User: What is the target, and where does the binder sit?

Model: It is dephospho-CoA kinase from a Nitrososphaerales archaeon. The site spans helices, strands and loops, with hydrophobic and charged side chains close together. All structures and binding outcomes discussed here are predicted rather than measured.

User: The target sequence is: MKKLIKKLILVTGMPGSGKSVVREVAEELGMPVLIMGDVIREEVKKRGLKEEAKSYEFVMRDIRSKLGDQIVAKMIAKKLESIKTDIVFIDGVRSLEEVRYFKTMAKHVHILALLSPFQTRLRRLSSRNRSGDPKNEEELEERDKAELKLGLGDVIAKADYYLVNDDRPKDVFKEDAKKAIIGLVRINQIG

The starting design, an 87-residue minibinder, is: SRARVRRRVRALGRFLRELEREGVKDVAFDEGPYLLPAARRLLERRPMGQVDQVLDFLLRAYSTSRSPRWRALGREFARLLREEDAR

Here is the predicted structure of the unmutated complex.
Amino acid sequence: MKKLIKKLILVTGMPGSGKSVVREVAEELGMPVLIMGDVIREEVKKRGLKEEAKSYEFVMRDIRSKLGDQIVAKMIAKKLESIKTDIVFIDGVRSLEEVRYFKTMAKHVHILALLSPFQTRLRRLSSRNRSGDPKNEEELEERDKAELKLGLGDVIAKADYYLVNDDRPKDVFKEDAKKAIIGLVRINQIG
Amino acid sequence: SRARVRRRVRALGRFLRELEREGVKDVAFDEGPYLLPAARRLLERRPMGQVDQVLDFLLRAYSTSRSPRWRALGREFARLLREEDAR
Repeated sequence: MKKLIKKLILVTGMPGSGKSVVREVAEELGMPVLIMGDVIREEVKKRGLKEEAKSYEFVMRDIRSKLGDQIVAKMIAKKLESIKTDIVFIDGVRSLEEVRYFKTMAKHVHILALLSPFQTRLRRLSSRNRSGDPKNEEELEERDKAELKLGLGDVIAKADYYLVNDDRPKDVFKEDAKKAIIGLVRINQIG
Repeated sequence: SRARVRRRVRALGRFLRELEREGVKDVAFDEGPYLLPAARRLLERRPMGQVDQVLDFLLRAYSTSRSPRWRALGREFARLLREEDAR
């Protein structure tokens, strides 16, 4: 029988909502963060595929068709076996099926959802200008639709804590994230 | 303050009831599939440290929506907030 992790904090949010700042704070506080997308990127590299959106989409579809809708969560769960801390963050959860799987892995599971308005997310993504990021409203709408089709909206709707990342400075949001994380670390099971 | 939070939560409740009466169920706009369910969850949970921030987010999201209907609804929500503050 596998040892249960004491607490998993599942982080979710639409593209450009600020999940990287939450990751920064968790790491600064000494808590490891596992990123759902990393297992897909690793598989793309293992297959010798070009590291581009088409390869990422193909691999995600391929492993889900062969191994089921919980496969990414199961691959993350394998990484949990080597982690010794009582609290782990999992970034990039996109479906309630993944949440249900993680609930079998830990005594407590909390969902932290980042909320940021569409226009704010668009400005943020446009200004950082990373390869593959949406560059205009139409592209962000399409990206948002794809994320919602995976189930991201259902996860956000079930969140235990909402963290707002609006147009305030990054330092202000980072302090809000720290307060949210400390609260989630300290919360005991209610009931 | 707790009184301010309570007034703003009442405004949200009034807004959601008005949407229900008007048959507004569409969650397929901009950020739609989660905004109404998240607002309802906020009413149920009432996390003390985040209610004002989430309410500000909801107001901002509605008022800056690409949907003219949701912008109009955002103005109605803002009106309800002002009414509750005046009580």

What do binder edits E31R and R60L do together?

Model: E31 rests against target F118 and hydrogen-bonds to its backbone. R60 touches target P117, lies near R123 and forms a salt bridge with D167. By the model, this variant is far less likely to bind, and it has no reliable placement. Losing those polar contacts may matter, but neither edit is isolated.

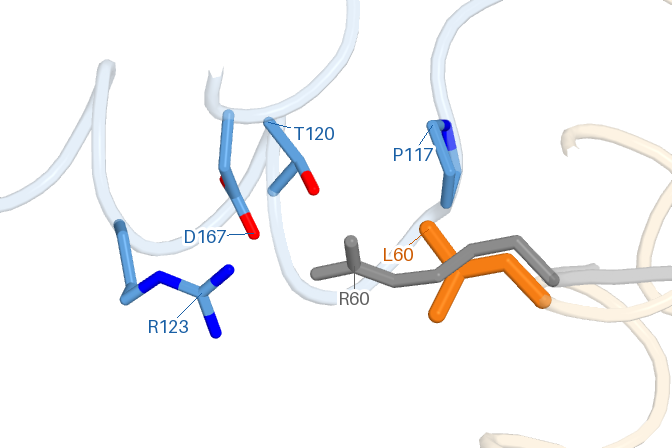
R60L, with the old side chain gray, the new one orange, and target P117, T120, R123 and D167 blue. Each close-up shows one of several predicted models, with close polar atoms joined by dashes; a bond that most other predictions lack is treated as absent in the text.

User: What about P37E?

Model: P37, in binder helix 3, touches target A157. The variant is predicted to be far more likely to bind and becomes the working design. E37 keeps that contact, despite the like charge of target D154 nearby. The binder shifts: its V27 meets target E141 and D144, its Y34 trades target M14 for D154, and its P33 leaves target L148. Removing proline may relax the helix, and the shift may also help by separating binder D30 from target E141.

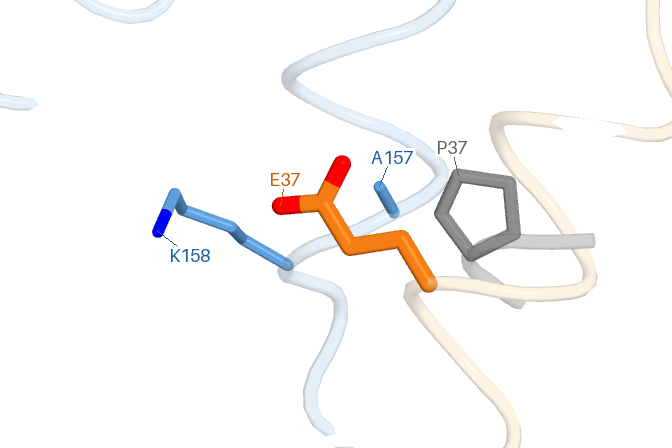
P37E beside target A157 and K158.

User: And R46Q on that design?

Model: R46 sits in a binder loop without lasting target contact. The model makes binding far less likely. Q46 has no steady partner either, but neighboring R45 loses its hydrogen bond to the target D160 backbone, so R46 may help position the loop.

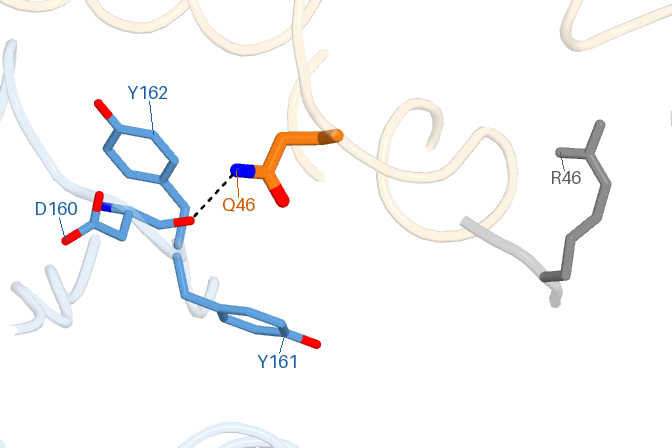
R46Q near target D160, Y161 and Y162, with the old binder overlaid on the new pose.

User: How do Y34A and R60V fare?

Model: Y34 now lies against target L148, G153 and D154, while R60 pairs with target D166. This pair is far less likely to bind, by the model, and its position is uncertain. Stripping away an aromatic ring and a salt bridge could explain that, though their shares are unknown.

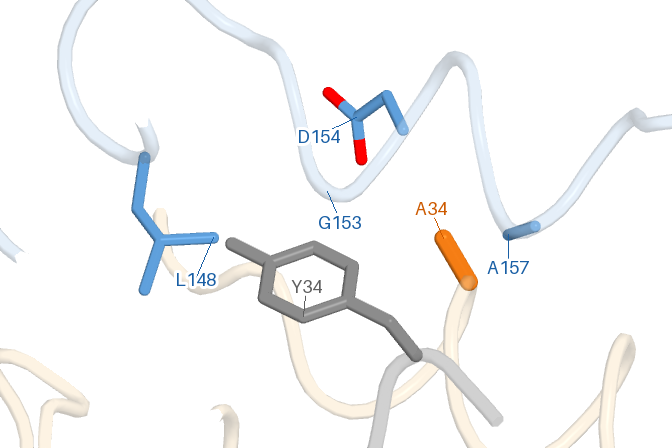
Y34A with target L148, G153, D154 and A157.

User: What happens with A72R?

Model: A72, in binder helix 5, has no regular target partner. Predicted binding becomes far less likely. R72 gains no partner, and binder E37 moves away from target D154. These contacts don't explain the result.

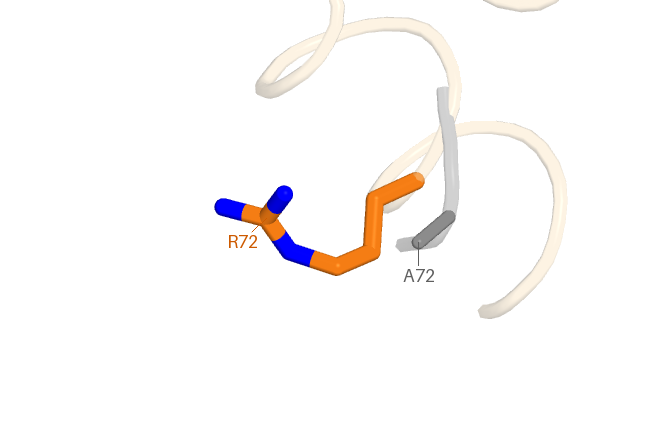
A72R, with the old binder overlaid on the new pose and no target residue close enough to draw.

User: And D30E?

Model: Loop residue D30 grazes target K145 and L148. The model rates the variant far less likely to bind. E30 brushes only L148, binder V27 leaves target D144, and binder R45 loses its backbone hydrogen bond. The longer side chain may disturb the fit indirectly.

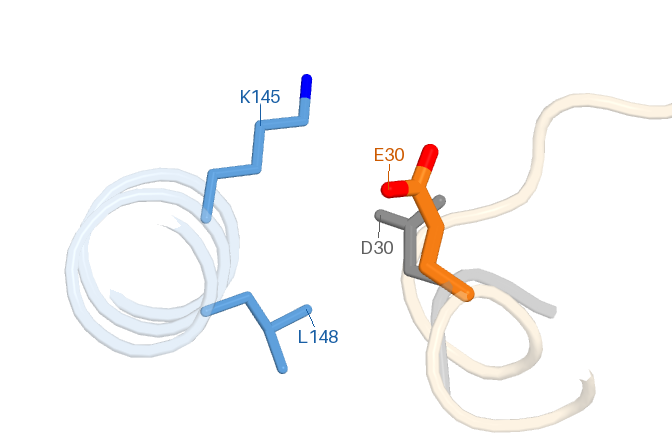
D30E near target K145 and L148.

User: What does D52E do?

Model: D52, in binder helix 4, makes no sustained target contact. Binding is far less likely in the prediction. E52 makes none either, and binder R45 again loses its bond to target D160, for no evident reason.

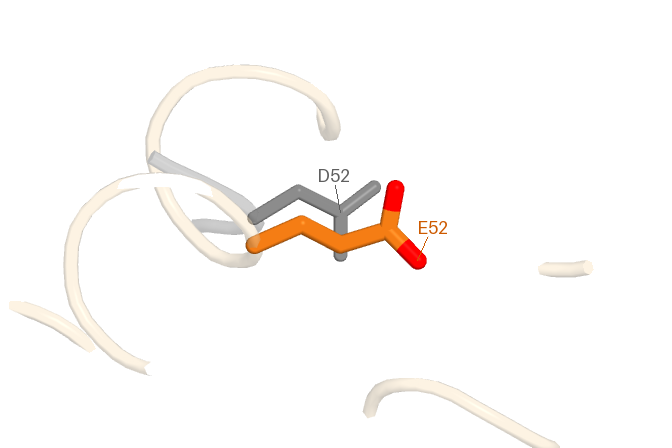
D52E, with no target residue close enough to draw.

User: How about L35N?

Model: L35, in binder helix 3, nestles against target L115. This variant comes out far less likely to bind, and the model cannot place it with confidence. A polar amide probably suits that hydrophobic spot poorly.

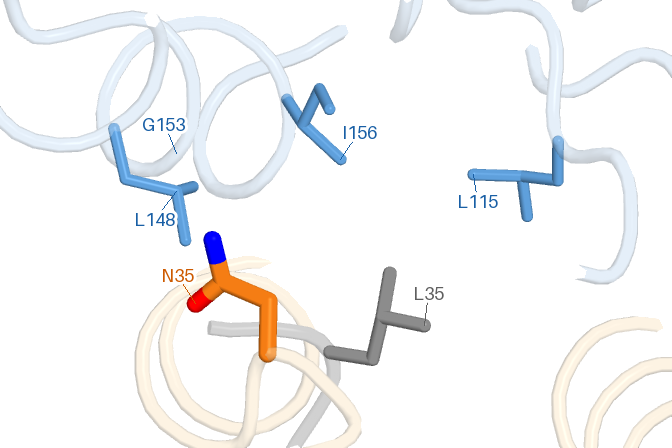
L35N overlaid on the earlier pose, with target L115, L148, G153 and I156.

User: And L35K with F57R?

Model: Both old residues touch target L115, and F57, in helix 4, also covers target S116, P117 and V164. By the model, binding is far less likely, with no dependable arrangement. Burying charges on this largely nonpolar patch is a plausible cause, though the edits aren't separated.

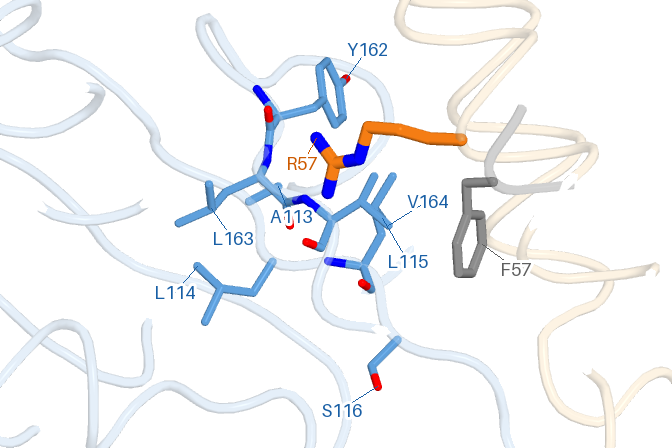
F57R overlaid on the earlier pose, near target residues including L115, S116, Y162 and V164.

User: What about D30Y with Y34S?

Model: D30 skims target K145 and L148, and Y34 meets target L148, G153 and D154. The combination is predicted to be far less likely to bind. Y30 finds no steady contact, and S34 only grazes target A157. Lost ring packing may contribute, but either edit could be responsible.

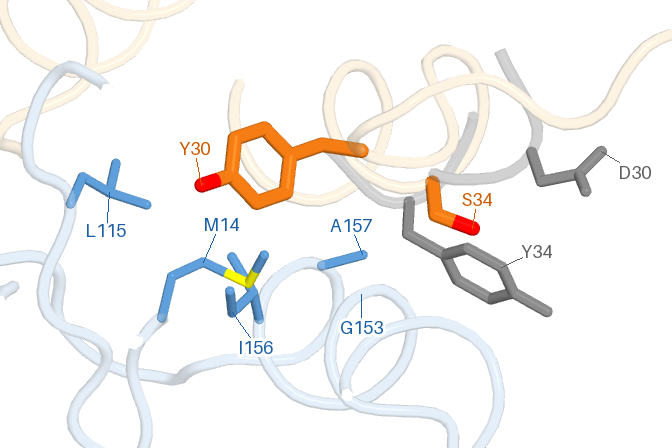
Y34S and D30Y near target M14, L115, G153, I156 and A157, with the old binder overlaid on the new pose.

User: And Y34F alone?

Model: This removes just the hydroxyl from the ring lying against target L148, G153 and D154. The model finds it far less likely to bind. F34 keeps those contacts and adds target A157. The hydroxyl seems to matter, although the contacts don't show why.

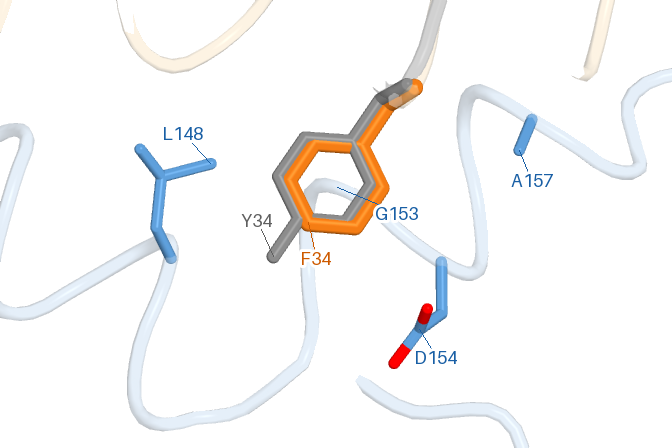
Y34F against target L148, G153, D154 and A157.

User: What do Y34Q and R45Q give?

Model: They replace that same ring and the arginine that hydrogen-bonds to the target D160 backbone. Binding is computed to be far less likely, and no trustworthy placement emerges. Glutamine may lack both the ring's broad face and arginine's reach.

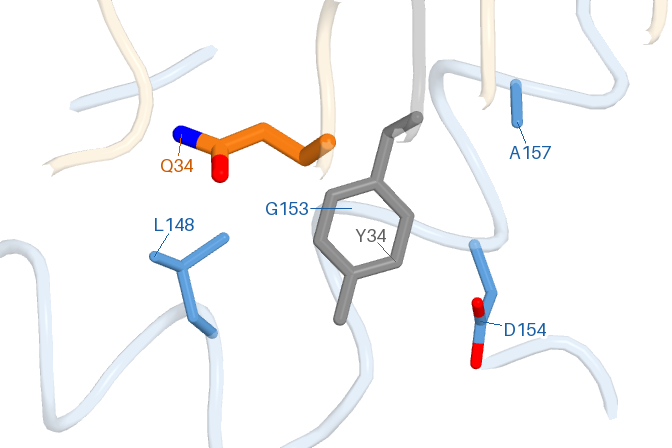
Y34Q with target L148, G153, D154 and A157.

User: How about L35Y with R60S?

Model: L35 touches target L115, and R60 forms a salt bridge with target D166. The variant is far less likely to bind, by the model. Y35 reaches target L115 and I156, and binder E31 pairs with target R121, but S60 only brushes D166. Binder V27 and R45 also lose their contacts with target D144 and D160. The losses may outweigh the added packing.

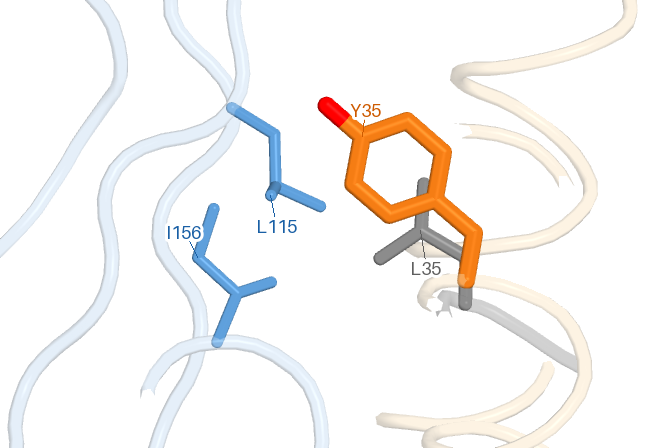
L35Y beside target L115 and I156.

User: And G32A with A61D?

Model: G32, in helix 3, has no steady target contact, while A61, in helix 4, grazes target P117. The model makes this variant more likely to bind, so both edits join P37E in the working design. D61 settles against P117 and hydrogen-bonds to the target F118 backbone, though binder V27 leaves target D144. A32 finds no partner but may steady its helix. Either edit could supply the gain.

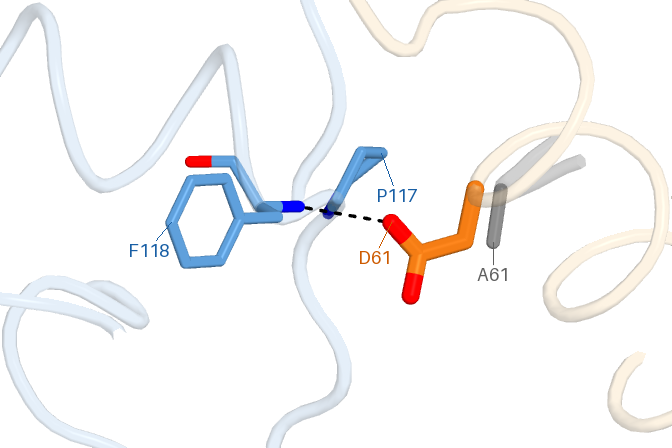
A61D beside target P117 and F118.

User: What does E37L do?

Model: In the working design, E37 touches target A157, lies near D154 and forms a salt bridge with K158. With leucine, predicted binding is far less likely. L37 keeps only A157, and the pose shifts, moving binder Y34 from target D154 to M14 and I156. Glutamate outperforms both proline and leucine, so its charge may help set the pose, beyond any benefit of removing proline.

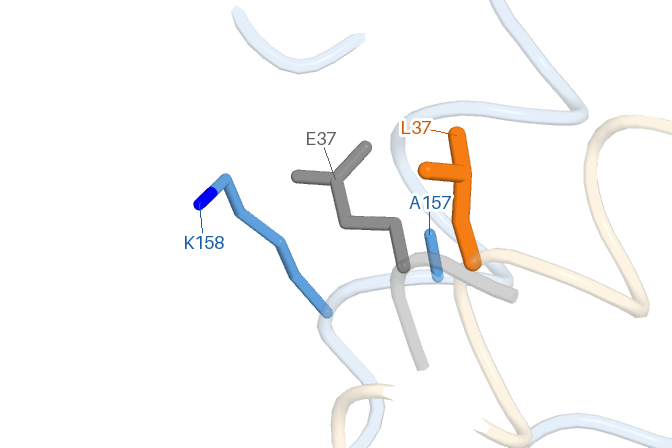
E37L beside target A157 and K158.

User: And R69S?

Model: R69, in binder helix 5, has no lasting target contact. The variant is less likely to bind, by the model. S69 grazes target E141, and binder F29, S65 and S67 gain contacts. However, binder E37 and R60 lose their salt bridges and R66 leaves target Q119, which may cost more.

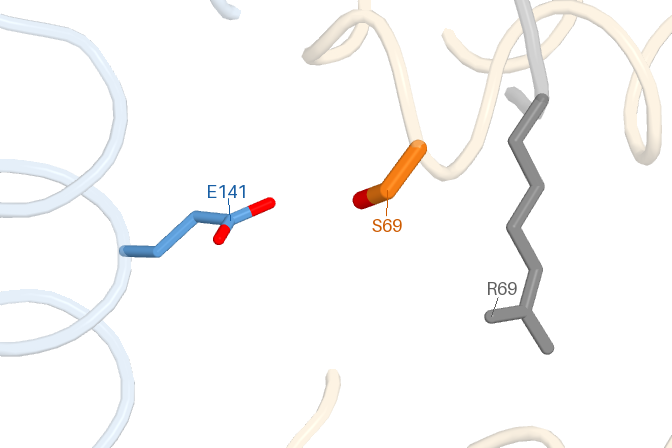
R69S near target E141.

User: What about F57Y?

Model: F57 covers target L115, S116, P117 and V164. The model judges binding far less likely. Y57 keeps those contacts and hydrogen-bonds to the S116 backbone, while binder R45 gains a salt bridge with target D160 and binder R66 leaves target Q119. Burying the hydroxyl may cost more than the new bonds repay.

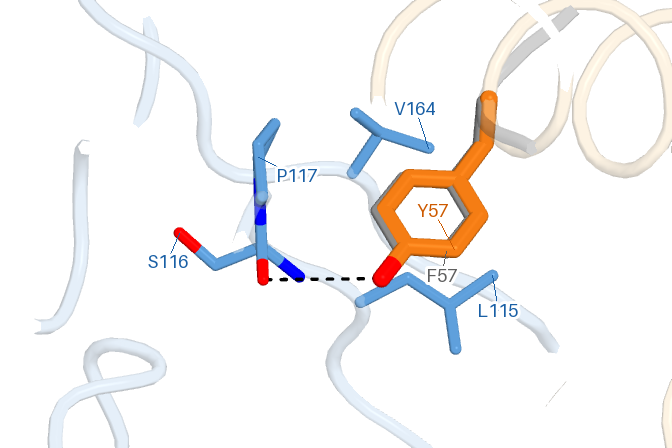
F57Y against target L115, S116, P117 and V164.

User: Which design comes out best overall?

Model: The one carrying G32A, P37E and A61D. It is predicted to be far more likely to bind than the start, with a confidently modelled interface. Its sequence is: SRARVRRRVRALGRFLRELEREGVKDVAFDEAPYLLEAARRLLERRPMGQVDQVLDFLLRDYSTSRSPRWRALGREFARLLREEDAR

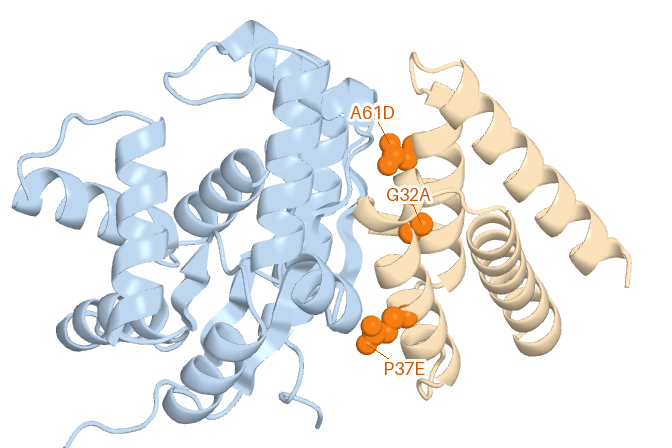
The final complex, with the target pale blue, the binder pale orange and the changed side chains as orange spheres.

User: So what does this target want from a binder?

Model: The predictions favor a nonpolar center: binder L35 and F57 on the patch around target L115, and binder A38, L42 and V54 around target Y162. They prefer tyrosine at binder position 34, against target L148 and G153, and glutamate at 37, beside target K158.

Around that center, they favor polar side chains that reach the target backbone, as binder R41, R45, Q50 and D61 do, plus binder R60 paired with target D166. None of these is tested alone, and D61's gain comes together with A32.

The predictions argue against polar or charged replacements at 35 and 57, leucine at 37, and trimming Y34, even by its hydroxyl. Conservative edits and positions outside the contact surface also need checking, since edits at binder 30, 46, 52, 69 and 72 all make predicted binding less likely.